Tuning a minibinder against a DUF1617 family protein

The surface this binder covers, on a DUF1617 family protein from Levilactobacillus brevis, is made mostly of helices, with a loop along one edge. The binder has 66 residues in four helices, and its third helix makes most of the contact. Nothing here is measured: both the structures and the effects of edits are computed.

The target sequence is: MQLKFKNHDLKPLNTLLTELKIKGASVNRARYRIVQLLEAQSKTLTHDSQTLVSEYASRDVSGNPIIKDNNYQIDPVKQVEFSKASNELMNEPLLITVDDYVPQLKKLYAFINEYDGELEGTSAYAFGVFLDALEDAGIK

The starting binder is: NEAARFIAAVFKRYRGEDPDAVYRRLQEEMERHGVSPERRDEIFNFFFLYLLEGIDFPSLILNYFQ

This is the structural model for those sequences.
Amino acid sequence: MQLKFKNHDLKPLNTLLTELKIKGASVNRARYRIVQLLEAQSKTLTHDSQTLVSEYASRDVSGNPIIKDNNYQIDPVKQVEFSKASNELMNEPLLITVDDYVPQLKKLYAFINEYDGELEGTSAYAFGVFLDALEDAGIK
Amino acid sequence: NEAARFIAAVFKRYRGEDPDAVYRRLQEEMERHGVSPERRDEIFNFFFLYLLEGIDFPSLILNYFQ
Repeated sequence: MQLKFKNHDLKPLNTLLTELKIKGASVNRARYRIVQLLEAQSKTLTHDSQTLVSEYASRDVSGNPIIKDNNYQIDPVKQVEFSKASNELMNEPLLITVDDYVPQLKKLYAFINEYDGELEGTSAYAFGVFLDALEDAGIK
Repeated sequence: NEAARFIAAVFKRYRGEDPDAVYRRLQEEMERHGVSPERRDEIFNFFFLYLLEGIDFPSLILNYFQ
């Protein structure tokens, strides 16, 4: 069984799931298992994004990346290519295998589907994405 | 591109705030300018890459969409 996301969902999902106030050991175990799996994928994404930025960064005469205001400067000649590669990376599918906690995930689905708190910004986005992923995997 | 300039300006003005608040301000600006869902996804991809690696988001937006 797989939950289907994209790399660009990782940050919003991790933020939502770590900040939700949830009662119950069973549902909290499912939440924390998903957070652990997402964090493992975040390390892979970070490695890939660091590699991408390193390839396209502007460099000084010593070969060091140029940083202004704590931001990597991208080689102006390559900015269009970098932008396309960045979009490809962030749009890559991310698949989370969750065979061990299906009953607990069904309880988490019920909690989220009945959630009546206010959501905005990335939390509202992540809520929809997570619900859709659970439903598409057959977890109701 | 006019929408791209306003989006870059909103980011520059609010970049010191909480990332969730910056995300919301960017989304509001994109809605104000009628930015398509596909284009919004591309802009948010650059924003999330900025959060991960600290790349120059305003320069990417201005160059990519113009």

Each step edits the baseline, the best design so far, and is compared with it.

We begin with binder Leu49, in the third helix, and Leu60, in the fourth, both resting on the target's Phe82. What happens to affinity when Leu49Tyr and Leu60Gly are introduced? Predicted affinity falls sharply, and the binder finds no reliable placement. There are no new contacts to read, but tyrosine may crowd the site, while glycine removes a greasy side chain and can loosen a helix. Either could be responsible.

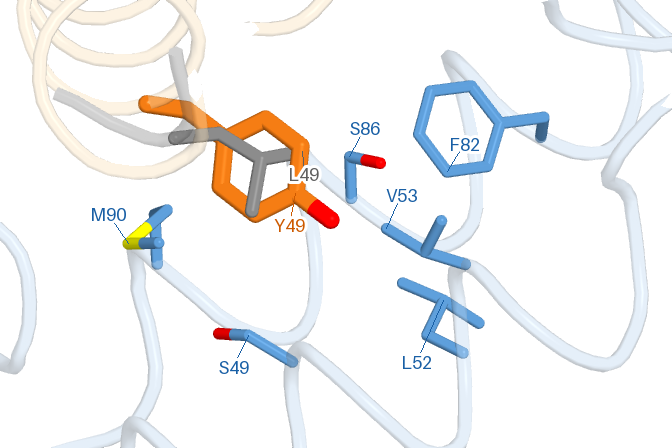
Leu49Tyr near target Ser49, Phe82 and Met90, with the old side chain gray, the new one orange and target residues blue. Throughout, dashed lines are the polar contacts of just the one model drawn; the discussion ignores those that don't recur across predictions.

Back in the starting design, binder Ser59 only grazes target Gln79, and its neighbor Leu60 lies against Phe82. Is the Ser59Gln, Leu60Val variant going to bind worse? No, it is predicted to bind better, and it becomes the baseline. Gln59 hydrogen-bonds to the backbone of target Ile74, while Val60 touches both Ile74 and Phe82. The pair seems to tie the fourth helix to the target's loop, though we cannot divide the credit.

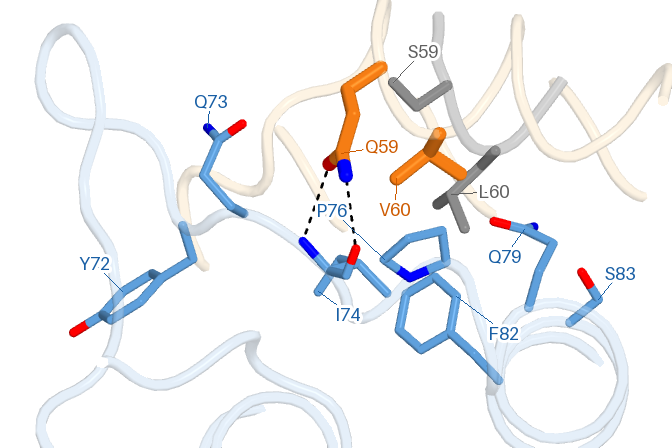
Ser59Gln and Leu60Val near target Ile74, Gln79 and Phe82.

Farther along that helix, binder Asn63 leans on target Gln79. In what direction, if any, would Asn63Val move binding? Downward, in the prediction. Valine still touches Gln79, but binder Phe46 loses target Phe82 and binder Ile55 loses target Ile74. Perhaps a branched, nonpolar side chain sits awkwardly beside this polar partner and shifts the nearby packing.

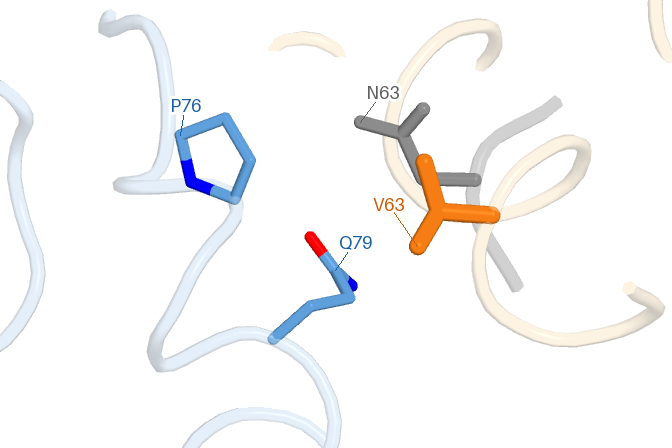
Asn63Val beside target Pro76 and Gln79.

Binder Arg5, in the first helix, and Asp41, in the third, have no lasting contact with the target. Does a variant with Arg5Glu and Asp41Glu retain less affinity than the baseline? No, it is predicted to hold more, and both edits carry forward. Glu41 now reaches target His8, plausibly thanks to its extra carbon. Glu5 makes no steady contact, though an indirect contribution remains possible.

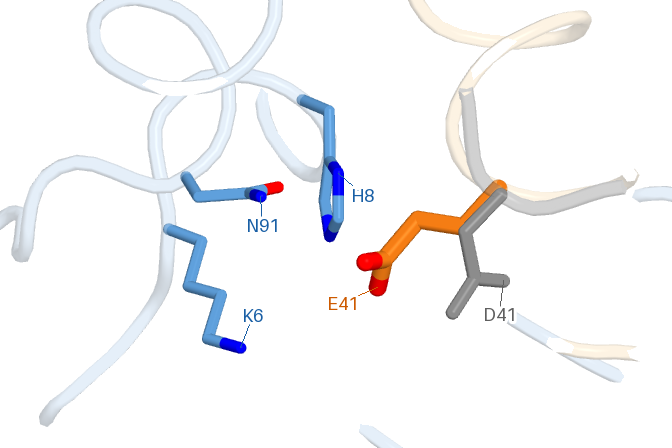
Asp41Glu near target Lys6, His8 and Asn91.

Binder Glu53, at the end of the third helix, hydrogen-bonds to target Ser49 and the backbone of Gln50, and also touches the target's own Val53. What happens to affinity with Glu53Val? Computed affinity rises, giving us a new baseline. Valine gives up the hydrogen bonds but stays against all three residues and adds target Tyr72. A compact nonpolar group probably suits this spot better than a charge that must shed water to fit.

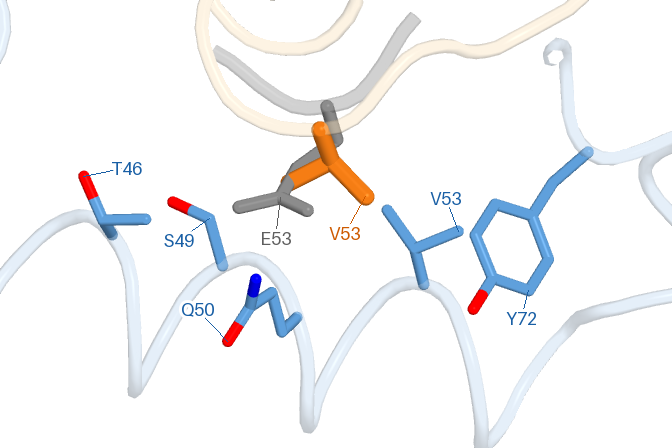
Glu53Val among target Ser49, Gln50, Val53 and Tyr72.

In the fourth helix, binder Gln59 bonds to the target's Ile74 backbone and Asn63 rests on Gln79. Is the Gln59Phe, Asn63Asp variant going to bind worse? Yes, much worse, by the prediction. Phe59 settles against target Pro76 and Gln79 but cannot make the hydrogen bond, and Asp63 hardly reaches Gln79. Losing the link to the loop is a plausible cost, though the new charge may also matter.

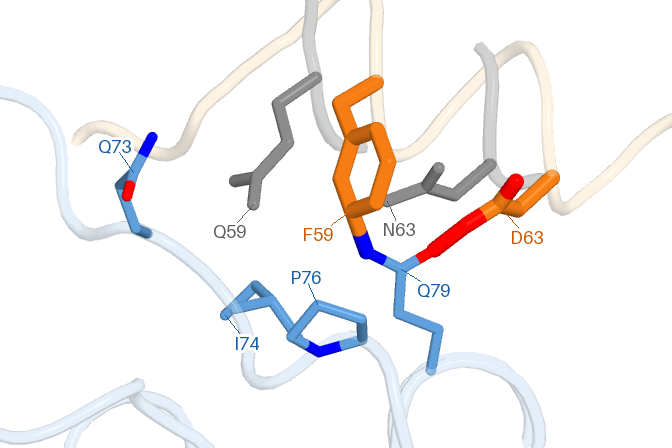
Gln59Phe and Asn63Asp near target Ile74, Pro76 and Gln79.

Binder Val53 nestles among target Ser49, Gln50, Val53 and Tyr72, while Asn63 meets Gln79. Which way, if at all, would Val53Leu with Asn63Arg move binding? Steeply downward, as modelled. The binder shifts on the target, and Leu53 keeps only Ser49, although Arg63 gains a hydrogen bond to Gln79. Leucine may be too long for valine's niche, but the arginine could also drive the shift.

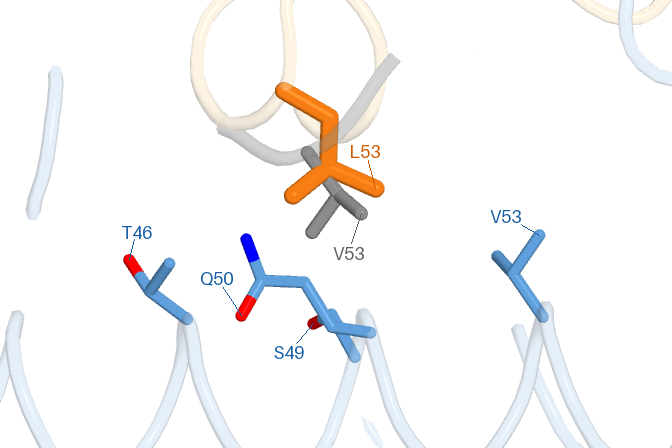
Val53Leu near target Ser49, Gln50 and Val53, with the old binder laid onto the new pose.

In the binder's loop after the third helix, Gly54 pairs backbone to backbone with target Tyr72, and Ile55 touches target Val53 and Phe82. Does the Gly54Met, Ile55Phe variant retain less affinity? No, it is predicted to retain about the same, so the baseline stays. The backbone pairing survives, Met54 meets target Asn70, and Phe55 adds Tyr72 and Ile74. Binder Asp56 loses its bond to target Gln73, so gains and losses may cancel.

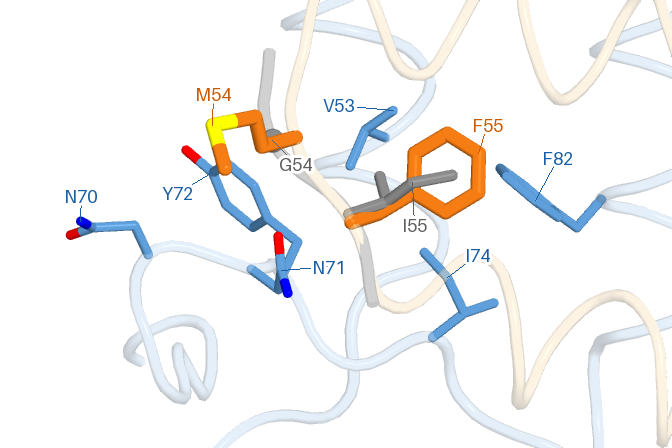
Gly54Met and Ile55Phe near target Asn70, Tyr72, Ile74 and Phe82.

Binder Phe46, midway along the third helix, covers target Phe82, Ser83 and Ser86. What does Phe46Ala do to affinity? Predicted affinity falls. Alanine keeps no steady hold on any of them, which suggests that the broad ring supplies useful packing against this helix.

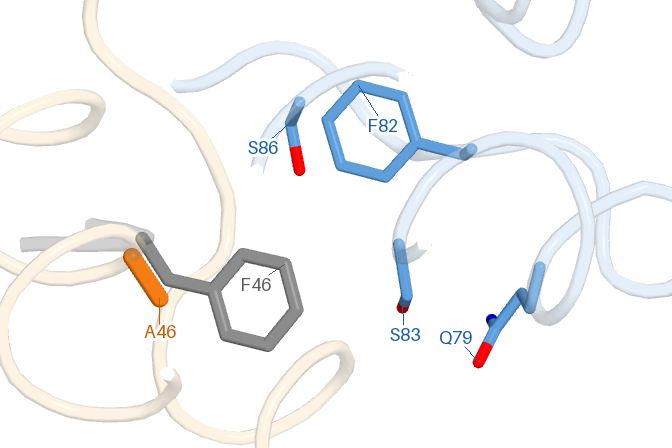
Phe46Ala opposite target Phe82, Ser83 and Ser86.

Take the same Phe46 on that patch, along with binder Gln59 and its bond to the target's Ile74 backbone. Will Phe46Leu with Gln59Glu bind worse? Yes, it is predicted to. Leucine reaches only Phe82, and Glu59 loses steady contact. Leucine probably covers too little, and glutamate lacks the amide hydrogens that glutamine can offer a backbone carbonyl. Both may contribute.

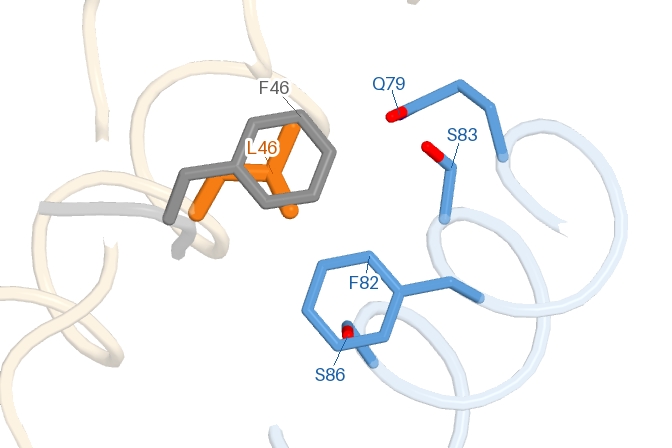
Phe46Leu opposite target Phe82, Ser83 and Ser86.

Binder Glu31, in the second helix, has no regular partner on the target. In what direction, if any, would Glu31Arg move binding? In none to speak of; predicted binding stays put and we keep the baseline. Arginine finds no partner either, which probably explains why reversing the charge matters so little.

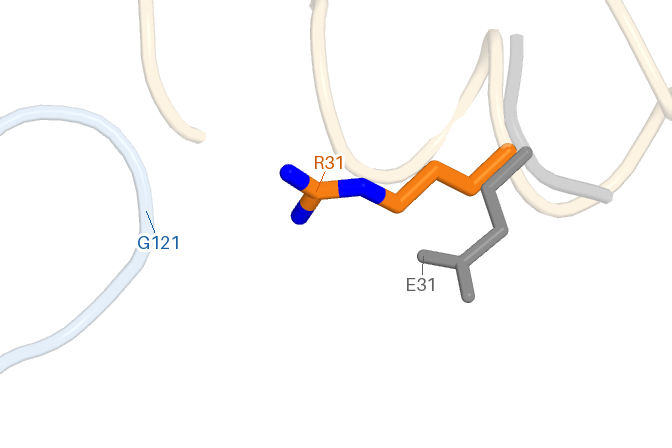
Glu31Arg with target Gly121.

In the baseline, binder Glu41 hydrogen-bonds to target His8 and Asn91, and binder Val53 fills its niche beside Tyr72. Does the Glu41Gln, Val53Phe variant retain less affinity? Yes, far less is predicted. Gln41 touches His8 but makes neither bond, and Phe53 meets the same residues that valine did. The missing bonds may hurt, or the ring may fit poorly; the two effects are not separated.

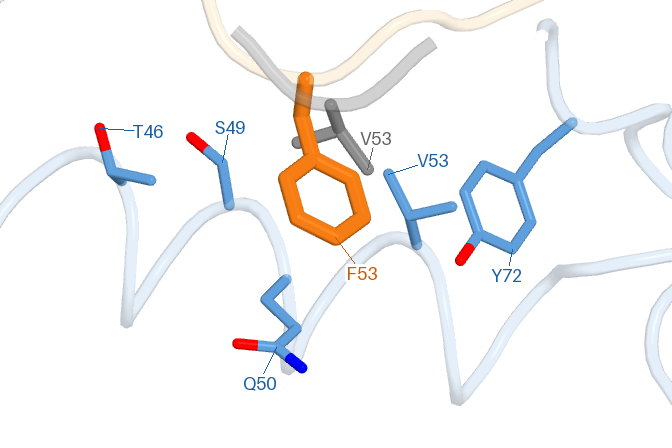
Val53Phe among target Ser49, Gln50, Val53 and Tyr72.

Binder Asn45 bonds to target Asn87 and lies against Met90, while Val60 touches Ile74 and Phe82. What happens to affinity when Asn45Glu and Val60Ala go in? Modelled affinity drops a long way. Glu45 adds a bond to target Asn91, but Ala60 leaves both nonpolar partners and merely brushes Gln79. That lost packing is a likely cost, though a new charge beside Met90 could be another.

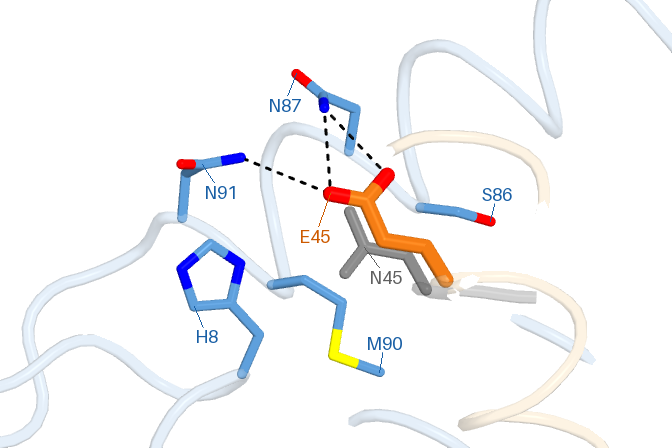
Asn45Glu near target Asn87, Met90 and Asn91.

Binder Leu51 touched target Lys11 at the start but has no steady contact in the baseline. Is Leu51Asp going to bind worse? No, about equally in the prediction, and the baseline stands. Aspartate only skims Lys11, apparently too loosely for the opposite charges to help.

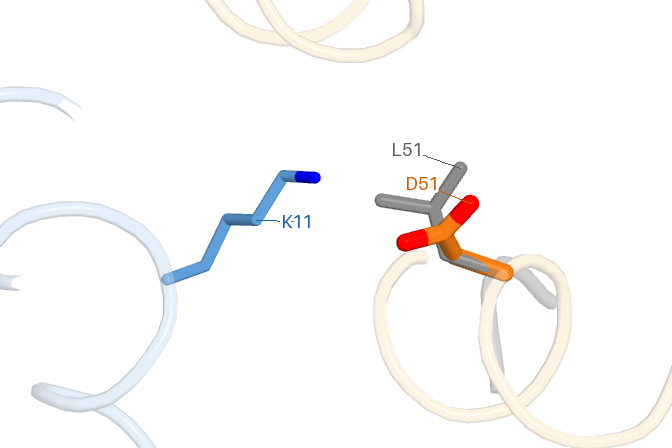
Leu51Asp near target Lys11.

Also in the third helix, binder Glu42 rests on target Asn87, and binder Leu52 on target Leu45. Where would Glu42Ala with Leu52Trp move binding? Downward, according to the prediction. Ala42 loses its contact, while Trp52 spreads over target Leu10, Lys11, Ser42, Leu45 and Thr46, hydrogen-bonding to the last. Those additions do not explain the decline; the ring may be too bulky, or the contact with Asn87 may be missed.

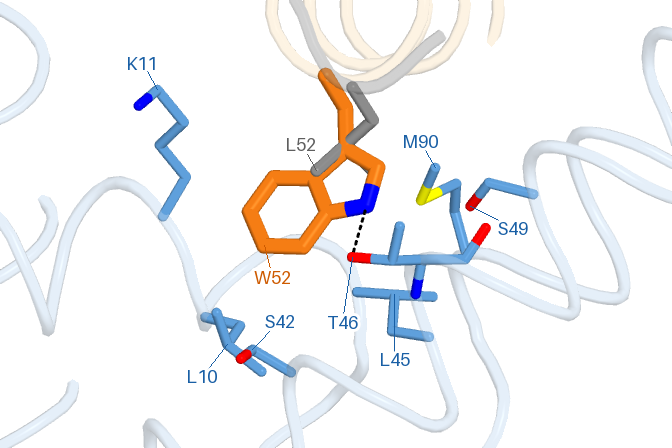
Leu52Trp among target Leu10, Lys11, Ser42, Leu45 and Thr46.

Binder Arg39, early in the third helix, makes no sustained contact with the target. Does Arg39Lys retain less affinity than the baseline? No, its expected affinity is about the same, and the edit is not kept. Lysine preserves the charge and likewise stays clear of the target, so there is probably little to change.

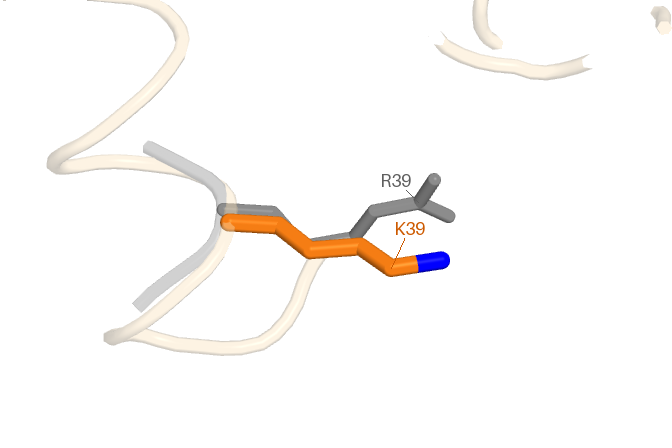
Arg39Lys, with no target residue close enough to draw.

Consider again binder Glu42 on target Asn87, and Asn63 on Gln79. What happens to affinity with Glu42His and Asn63Gln? Predicted affinity holds roughly steady, leaving the baseline in place. His42 keeps Asn87, and Gln63 keeps Gln79 while adding Pro76. These polar replacements seem able to do the same jobs, with glutamine preserving the neutral amide.

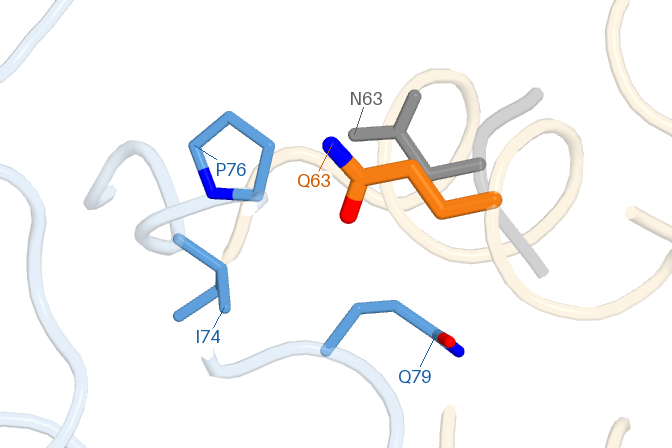
Asn63Gln near target Ile74, Pro76 and Gln79.

Binder Leu52 sits against target Leu45. Is Leu52Ile going to bind worse? No, the two are predicted to bind about equally, and leucine stays. Isoleucine keeps Leu45 and adds Thr46, so a similarly sized greasy side chain appears to serve just as well.

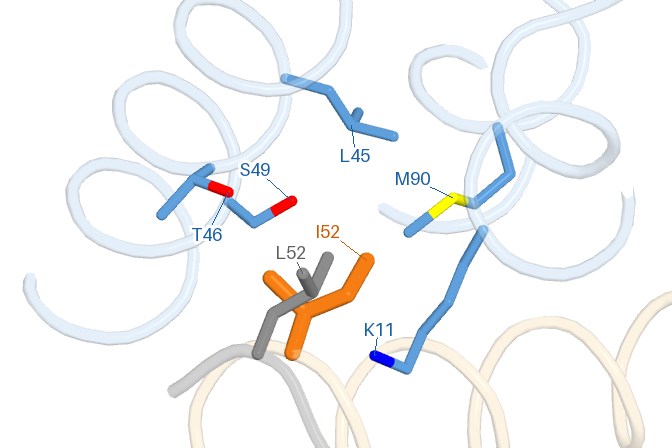
Leu52Ile near target Leu45 and Thr46.

The best design overall carries Arg5Glu, Asp41Glu, Glu53Val, Ser59Gln and Leu60Val. Its interface is modelled with confidence, and it is predicted to bind far better than the start.

Its sequence is: NEAAEFIAAVFKRYRGEDPDAVYRRLQEEMERHGVSPERREEIFNFFFLYLLVGIDFPQVILNYFQ

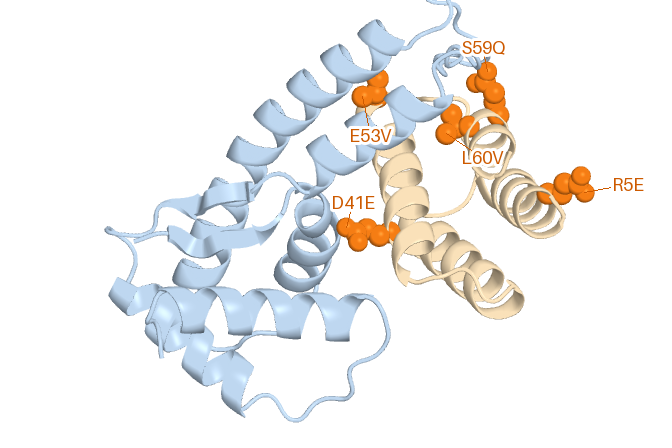
The final complex, with the target pale blue, the binder pale orange and side chains that differ from the start as orange spheres.

So what does this target want? The predictions favor a nonpolar cluster around its Phe82: an aromatic ring at binder position 46, with leucine at 49, isoleucine at 55 and valine at 60. They favor compact valine at binder 53, beside target Tyr72, and leucine or isoleucine at 52, against target Leu45. Around this core, they favor backbone pairing from binder 54 and 56 to target Tyr72, glutamine at 59 for the Ile74 backbone, and a neutral amide at 63 beside Gln79. At the other end, glutamate at binder 41 reaches target His8 and Asn91, and asparagine at 45 meets Asn87. Binder positions 31, 39 and 51 tolerate the changes tried.

The predictions argue against shrinking Phe46 or putting valine at 63. With less certainty, because these edits came in pairs, they discourage enlarging binder 49, 52 or 53, cutting 60 down to alanine or glycine, giving up the bonds at 41 or 59, and placing a charge at 45 or 63. They favor side chains that fit their site over those that simply touch more of the target.